The target is a HEAT repeat domain-containing protein from Actinomycetes.

Target sequence: MANLLAWFPEYAPTSIPLLTSFVADEGTPAAAATGLVALGLLGEPSVVPSVRRYLDSPFDELRWASAFALTRLGVTDPGVTDALTAALAHPPARSEEMMFLGGDHLGLAAMALTRTPAATTPRAIDAMLAGLANRTDSEKYYLASELFTLVFPADACEVPRSFGGLSRMQQRVIRFVAEREPSVWPSTAMYALRQWNIPTLHADLRTYVGAGPREQ

Starting nanobody, numbered sequentially along the chain: QVQLQESGGGLVQPGGSLRLSCAASGRTSILGYMSWFRQAPGKEREFVATALLLSDTIFYADSVQGRFTVSRDNAKNTVYLQMNSLKPEDTAVYYCAIEQLDDDGELKTYWGQGTQVTVSS

Folding the sequences together gives this model.
Amino acid sequence: MANLLAWFPEYAPTSIPLLTSFVADEGTPAAAATGLVALGLLGEPSVVPSVRRYLDSPFDELRWASAFALTRLGVTDPGVTDALTAALAHPPARSEEMMFLGGDHLGLAAMALTRTPAATTPRAIDAMLAGLANRTDSEKYYLASELFTLVFPADACEVPRSFGGLSRMQQRVIRFVAEREPSVWPSTAMYALRQWNIPTLHADLRTYVGAGPREQ
Amino acid sequence: QVQLQESGGGLVQPGGSLRLSCAASGRTSILGYMSWFRQAPGKEREFVATALLLSDTIFYADSVQGRFTVSRDNAKNTVYLQMNSLKPEDTAVYYCAIEQLDDDGELKTYWGQGTQVTVSS
Repeated sequence: MANLLAWFPEYAPTSIPLLTSFVADEGTPAAAATGLVALGLLGEPSVVPSVRRYLDSPFDELRWASAFALTRLGVTDPGVTDALTAALAHPPARSEEMMFLGGDHLGLAAMALTRTPAATTPRAIDAMLAGLANRTDSEKYYLASELFTLVFPADACEVPRSFGGLSRMQQRVIRFVAEREPSVWPSTAMYALRQWNIPTLHADLRTYVGAGPREQ
Repeated sequence: QVQLQESGGGLVQPGGSLRLSCAASGRTSILGYMSWFRQAPGKEREFVATALLLSDTIFYADSVQGRFTVSRDNAKNTVYLQMNSLKPEDTAVYYCAIEQLDDDGELKTYWGQGTQVTVSS
């Protein structure tokens, strides 16, 4: 239900009091987190004080969901980035409530983190890589999209032809992927890699980074 | 679960413009990736543009960069493809697609039926 309210911002005067009460009264952290996400998506700056108090919650779900909401509302201080990086590095259990948000708190956390000033710091990159390592293809699908589009931006002026021409951050990301089992990637990630002359077939990717070819 | 309907196709002269619409119904994810593809007769379906529904980040194929623009109307659950400076090589059936997790947590791509765009003198 909270998810549906986020899609209709014209009802914000009614939705905000309902969602605010829902978050405050809900005893299930995963359910309350969906309300915080919805408040962020509605985009009304007046909710910042109500949402911010959950950055200090003892519950992981409320900390990252409030940080997501704050990022959507234009607040990106270090407490926000700390909560987002923690969620990517040590993700809470996947829940039925989060399935209504597309089933992936990693994607929401990555979407928020990639839009902060800390997005390309080693800590943020390491947190997103940790998220890729800990999940199935479907669980990390949106995270991969956010990470690859951040690291390999569209319309770069000069695009190298080889792995050695990539930045250290870019090399770290591609090496991480090449050294693990193949994954199913979203179209956005595949297109970002292609724009940067990075092979998308995994065996070719291993050759590209100097790792051995994938066995038959 | 998700149904997509494209509209706005038609016949147009070179240099003209069209605006395609993709109306979504059913359970759409707020994290869905909306994409436009096209398929000319006898060719493979090719990528045109993709947008993350909650962000300003949009990727365009090189062949349409600067001529095509994606936009969104959340109230109508509709995504648009504004196509300007159309060329004969843009002639194709245009499809929209959404990539999202289904209720079982499995990644799915949902396709529309397509709308024909014909650019000819």

Every structure and binding outcome here is a computer prediction, and none comes from a laboratory measurement.

What does Leu31→Ile do in the nanobody's CDR1, where the leucine rests against the target's Leu108, Met111 and Tyr142?

Prediction: Binding is essentially unchanged, and the starting design is retained. Isoleucine meets the same target residues, suggesting that this hydrophobic patch accepts either shape.

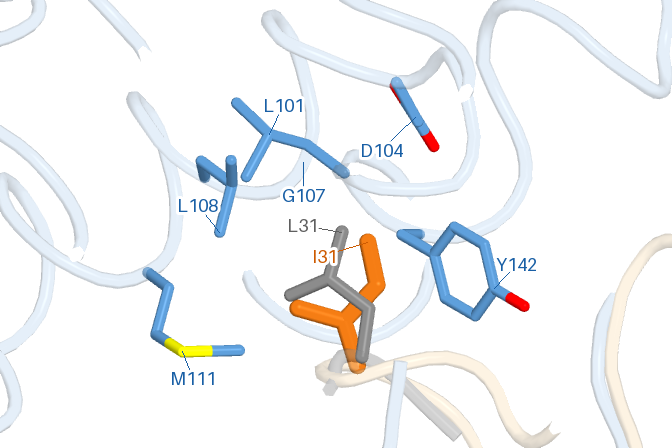
Leu31→Ile near the target's Leu108, Met111 and Tyr142, with the old side chain gray, the new one orange and target residues blue. These views use one predicted model apiece and draw its polar contacts as dashes; the text counts only contacts that most of the models share.

What about Arg27→Asn/Leu31→Lys, which replaces that leucine along with a CDR1 arginine lying against the target's Phe100?

Prediction: This mutant is a poorer predicted binder, with no reliable placement on the target. A charge in the hydrophobic patch may be costly, but the effects of the two replacements cannot be separated.

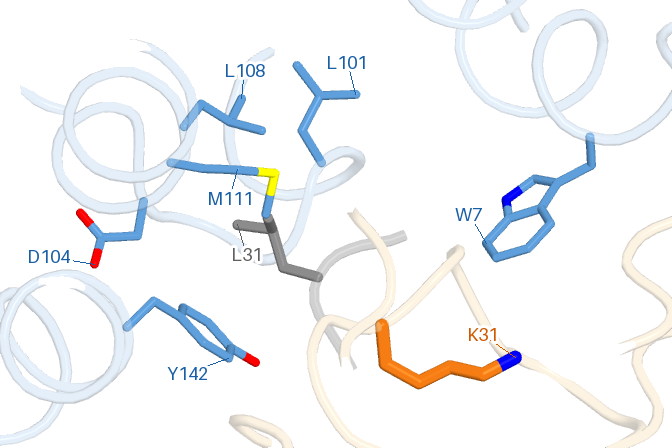
Leu31→Lys, overlaid on the earlier pose, with the target's Leu108, Met111 and Tyr142.

How does Ile30→Leu fare in CDR1, where the isoleucine touches the target's Trp7 and Leu101?

Prediction: Predicted binding is weaker, and the mutant's position is uncertain. Both side chains are hydrophobic and equal in size, so isoleucine's branching next to the backbone may matter.

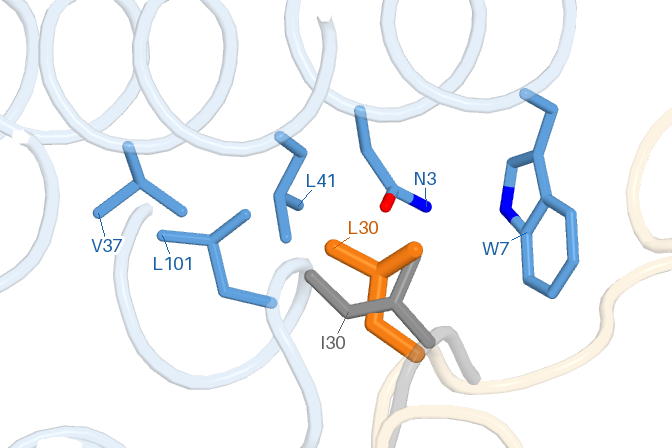
Ile30→Leu with the target's Trp7, Leu41 and Leu101.

What follows from Ser29→His, at a CDR1 serine that only grazes the target's Gly102 and Tyr142?

Prediction: The mutant comes out ahead and becomes the best design so far. His29 settles against the target's Tyr142, and its compact ring probably covers surface that serine hardly reaches. Elsewhere, the nanobody's Tyr33 gains packing and a hydrogen bond with the target's Ser187, while its Gly105 loses a backbone hydrogen bond to the target's Ser138.

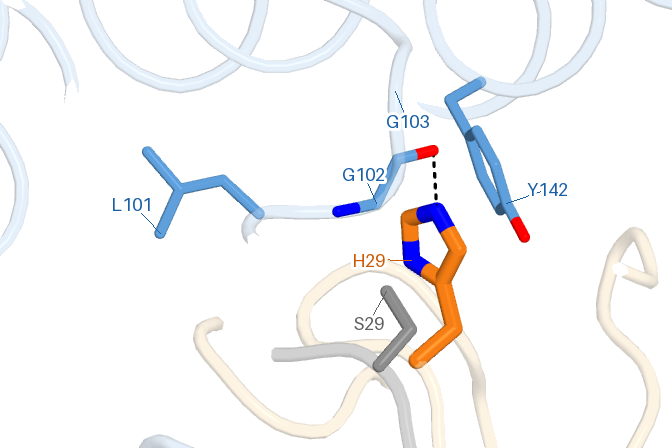
Ser29→His with the target's Gly102 and Tyr142.

With His29 in place, what does Leu52→Arg/Gly105→Arg do? The CDR2 leucine contacts the target's Thr188, and the CDR3 glycine just brushes its Ser138.

Prediction: The pair is predicted to improve binding, and both replacements are carried forward. Arg52 lies against the target's Met111 and forms a salt bridge with its Glu146. Arg105 forms a salt bridge with the target's Asp104, packs along its Gly102 and Gly103, and hydrogen-bonds to the backbone of its Gly102 and Ser138. The nanobody's Tyr33 also shifts its contacts from the target's Ser187 to Ser145. Pairing long, positive side chains with acidic residues plausibly explains the gain, though neither arginine can be credited alone.

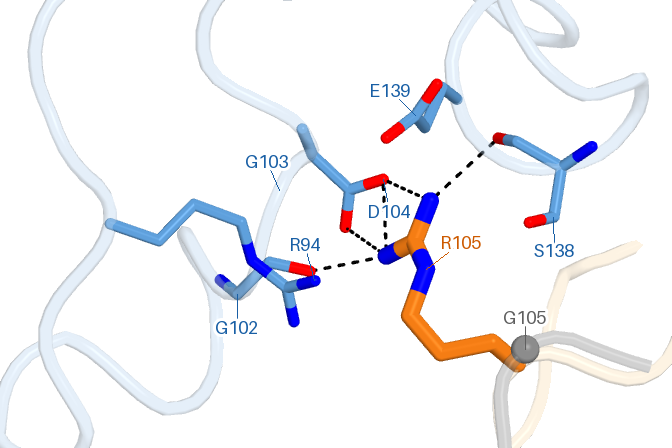
Gly105→Arg with the target's Gly102, Gly103, Asp104 and Ser138.

What is the effect of Ser55→Arg/Glu99→Asp? The CDR2 serine hydrogen-bonds to the target's Arg115, and the CDR3 glutamate to its Tyr141 and Ser187.

Prediction: The mutant falls far behind the best design so far, and no dependable pose emerges. Arg55 might repel the target's Arg115, and aspartate might be too short for glutamate's hydrogen bonds. Either or both could be responsible.

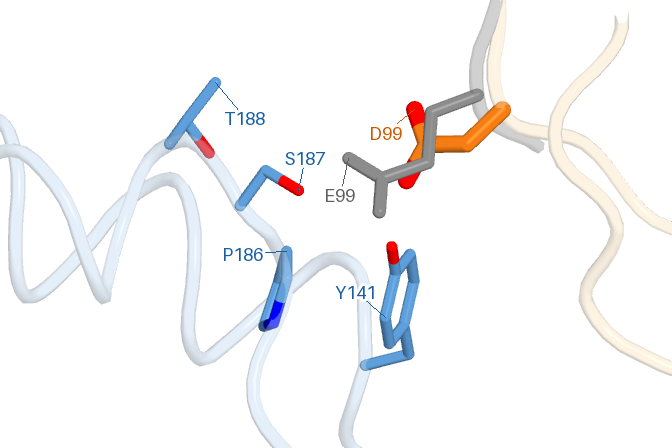
Glu99→Asp, superimposed on the earlier pose, with the target's Tyr141 and Ser187.

What happens with Thr28→Ser/Leu54→Arg, when the CDR1 threonine has no consistent target contact and the CDR2 leucine leans on the target's Met111?

Prediction: Predicted binding is much weaker. The nanobody adopts a different pose, in which neither new residue steadily touches the target. Trading a hydrophobic contact for a charge at position 54 is the likelier cause, although that replacement is not isolated.

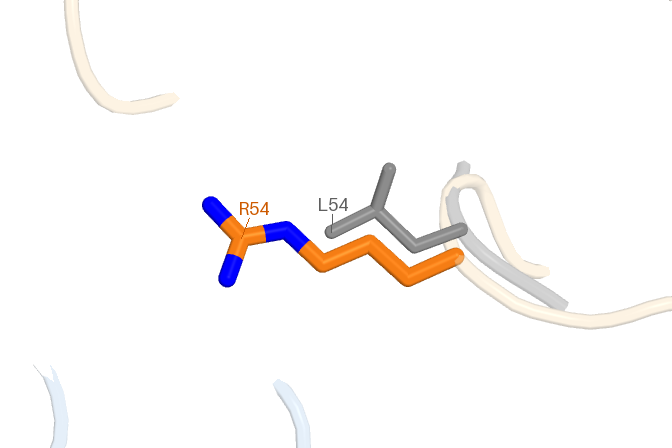
Leu54→Arg, with the old binder overlaid on the new pose and no target residue near enough to draw.

How does Ile30→Leu behave in the design carrying His29, Arg52 and Arg105, where the isoleucine contacts the target's Trp7?

Prediction: It is predicted to be severely damaging, again leaving the pose unresolved. A setback in both backgrounds supports the idea that isoleucine's shape matters, whether for meeting the target or for holding CDR1 in position.

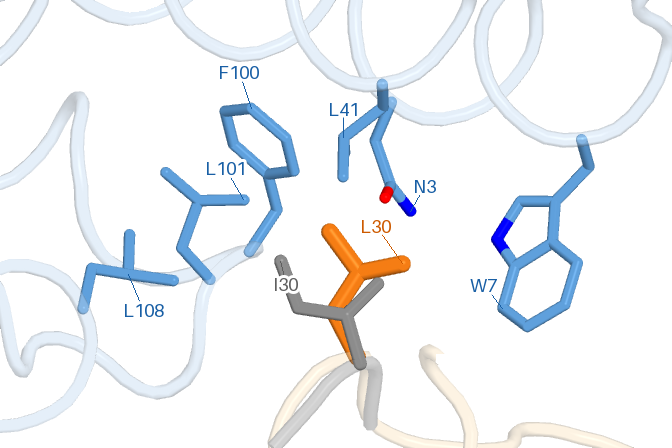
Ile30→Leu with the target's Trp7, Phe100 and Leu101.

What does Gly32→Ala change at a CDR1 glycine that skims the target's Tyr142?

Prediction: Binding is predicted to weaken, so glycine stays. Alanine makes the same faint contact, while the nanobody's Arg105 loses its packing against the target's Gly103. These small changes explain little, but the loop may need glycine's backbone freedom.

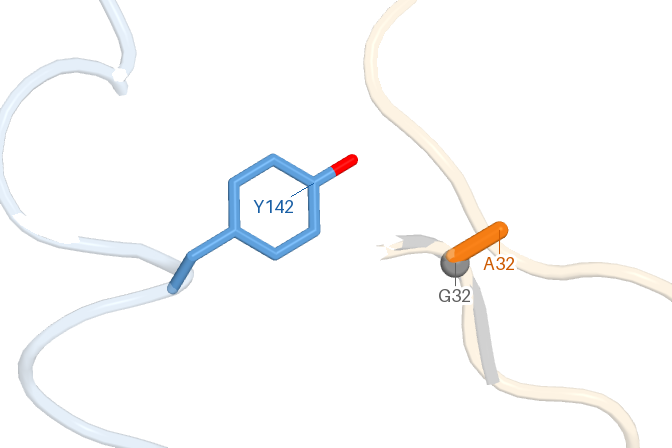
Gly32→Ala beside the target's Tyr142.

And Gly32→Lys, at the same glycine next to the target's Tyr142?

Prediction: This is a far poorer predicted binder, and it cannot be placed with confidence. Together with the alanine result, this suggests that the position has little room for a side chain or needs a backbone shape that favors glycine.

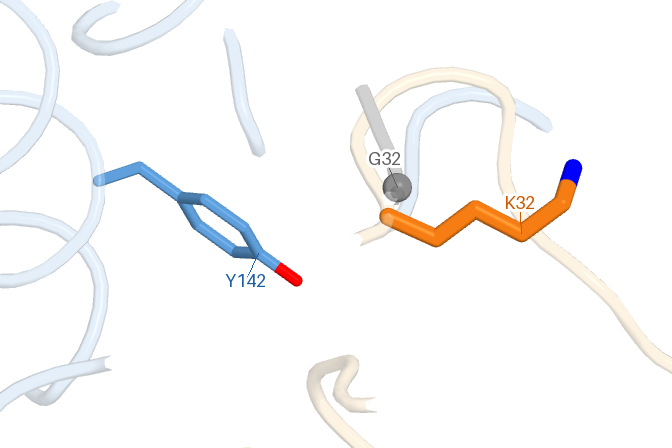
Gly32→Lys beside the target's Tyr142.

What comes of His29→Trp, given that the histidine hydrogen-bonds to the target's Asp104 and packs against both that residue and Tyr142?

Prediction: The mutant comes out behind the best design so far. Trp29 lies along the target's Met99, Phe100, Leu101 and Gly102 instead. The nanobody's Arg105 loses its hold on the target's Gly102, Gly103 and Asp104, including the salt bridge, and touches its Arg94. The bulkier ring apparently gains hydrophobic contact at the expense of more useful polar bonds.

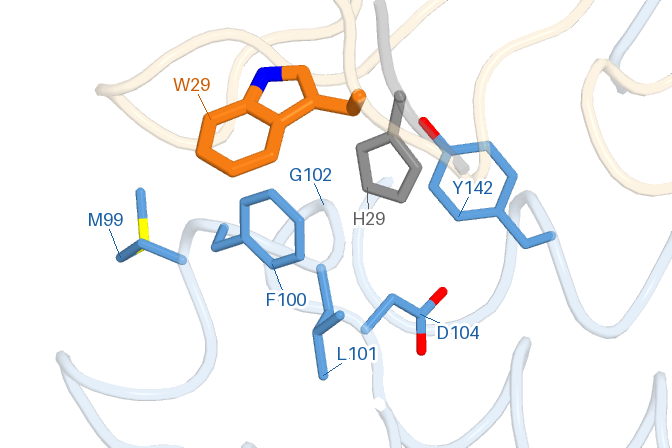
His29→Trp with the target's Met99, Phe100, Asp104 and Tyr142.

How does Glu99→Tyr fare on its own, replacing the glutamate that hydrogen-bonds to the target's Tyr141 and to the side chain and backbone of its Ser187?

Prediction: It is predicted to impair binding sharply, and no trustworthy pose is found. Glutamate's reach and carboxylate probably suit this polar site better than a bulky ring, which also fits the result for the mutant containing the shorter aspartate.

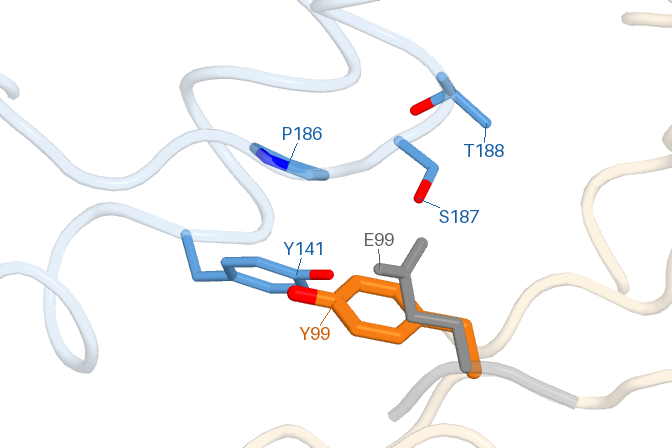
Glu99→Tyr, laid over the earlier pose, with the target's Tyr141 and Ser187.

What about Leu54→Phe/Leu101→His? The nanobody's Leu54 meets the target's Met111, and its Leu101, in CDR3, sits against the target's Ser138, Tyr141 and Tyr142.

Prediction: This mutant trails by a wide margin, with its placement left uncertain. Rigid rings may fit poorly where the leucines sit, but the loss cannot be assigned to either one.

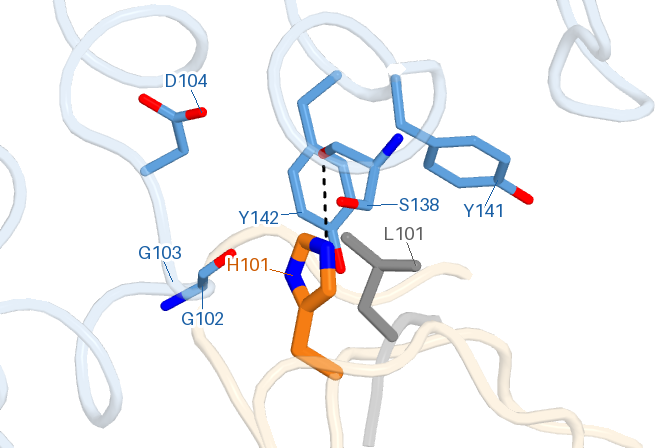
Leu101→His in the nanobody, with the target's Ser138, Tyr141 and Tyr142.

What does Leu101→Arg do alone, at that same CDR3 leucine beside the target's Ser138, Tyr141 and Tyr142?

Prediction: The mutant is a poorer predicted binder. Arg101 hydrogen-bonds to the target's Ser138 and forms a salt bridge with its Asp104, but gives up packing on both tyrosines and approaches the like charge of the target's Arg94. The nanobody's Arg105 loses its own bridge to that aspartate. The new salt bridge thus seems merely to displace an existing one, while hydrophobic contact is sacrificed.

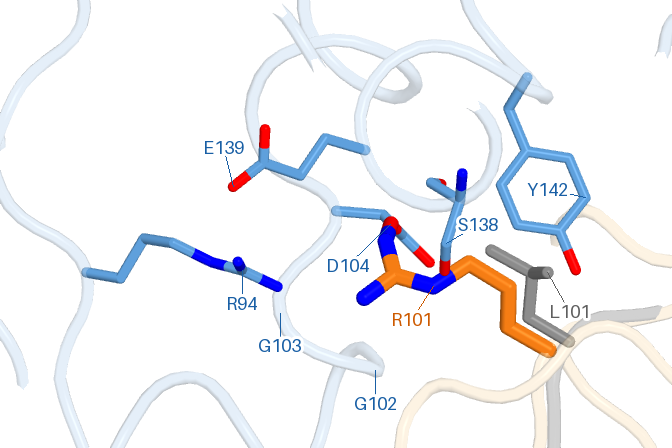
Leu101→Arg in the nanobody, with the target's Arg94, Asp104, Ser138 and Tyr142.

What is the result of Tyr33→Ser, where the CDR1 tyrosine hydrogen-bonds to the target's Ser145 and packs against that residue and Thr188?

Prediction: The replacement is predicted to be advantageous and is kept. Ser33 scarcely reaches the target's Thr188, but the nanobody's Arg52 now packs against it. Removing the ring probably gives the arginine room, so the benefit may depend on having Arg52.

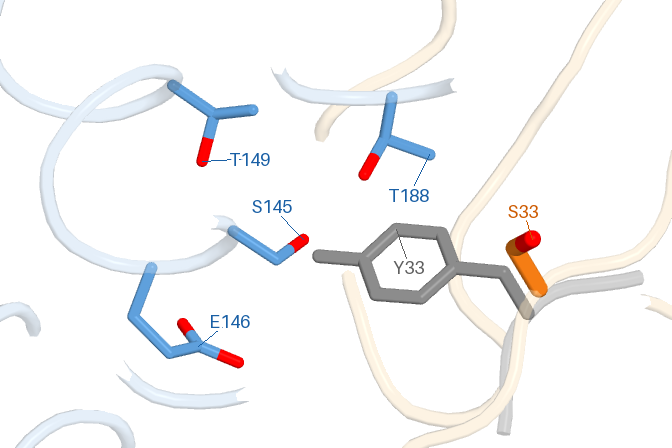
Tyr33→Ser with the target's Ser145, Glu146, Thr149 and Thr188.

The best design overall carries Ser29→His/Tyr33→Ser/Leu52→Arg/Gly105→Arg. It is a far better predicted binder than the starting nanobody, though its modelled interface is only moderately certain.

Final sequence: QVQLQESGGGLVQPGGSLRLSCAASGRTHILGSMSWFRQAPGKEREFVATARLLSDTIFYADSVQGRFTVSRDNAKNTVYLQMNSLKPEDTAVYYCAIEQLDDDRELKTYWGQGTQVTVSS

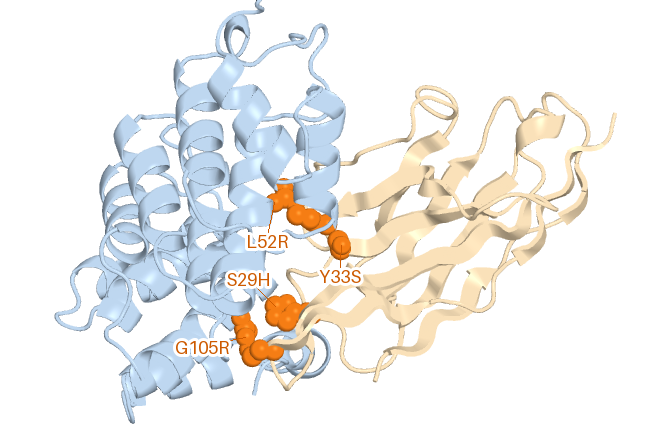
The final complex, with the target pale blue, the nanobody pale orange and the side chains that differ from the start as orange spheres.

For this target, the predictions favor aliphatic side chains on its hydrophobic surface. The nanobody's Leu31 covers the target's Leu108, Met111 and Tyr142, and isoleucine serves about as well. Its Leu54 meets the target's Met111, and its Leu101 lies against the target's Tyr141 and Tyr142. The nanobody's Phe47 and Phe59, never varied, add aromatic contact around the target's Tyr191.

Around that surface, the predictions favor polar side chains with well-matched partners. The nanobody's His29 and Arg105 engage the target's Asp104, its Arg52 pairs with the target's Glu146, and its Glu99 hydrogen-bonds to the target's Tyr141 and Ser187. They also favor keeping isoleucine at nanobody position 30 and glycine at 32, with a small serine at 33 when Arg52 is present.

In the nanobody, the predictions argue against leucine at 30, added bulk at 32, tryptophan at 29, tyrosine at 99 and an arginine at 101 that competes with Arg105. Positive charges at 31, 54 or 55, phenylalanine at 54, aspartate at 99 and histidine at 101 also look unfavorable, though each appears only alongside another replacement.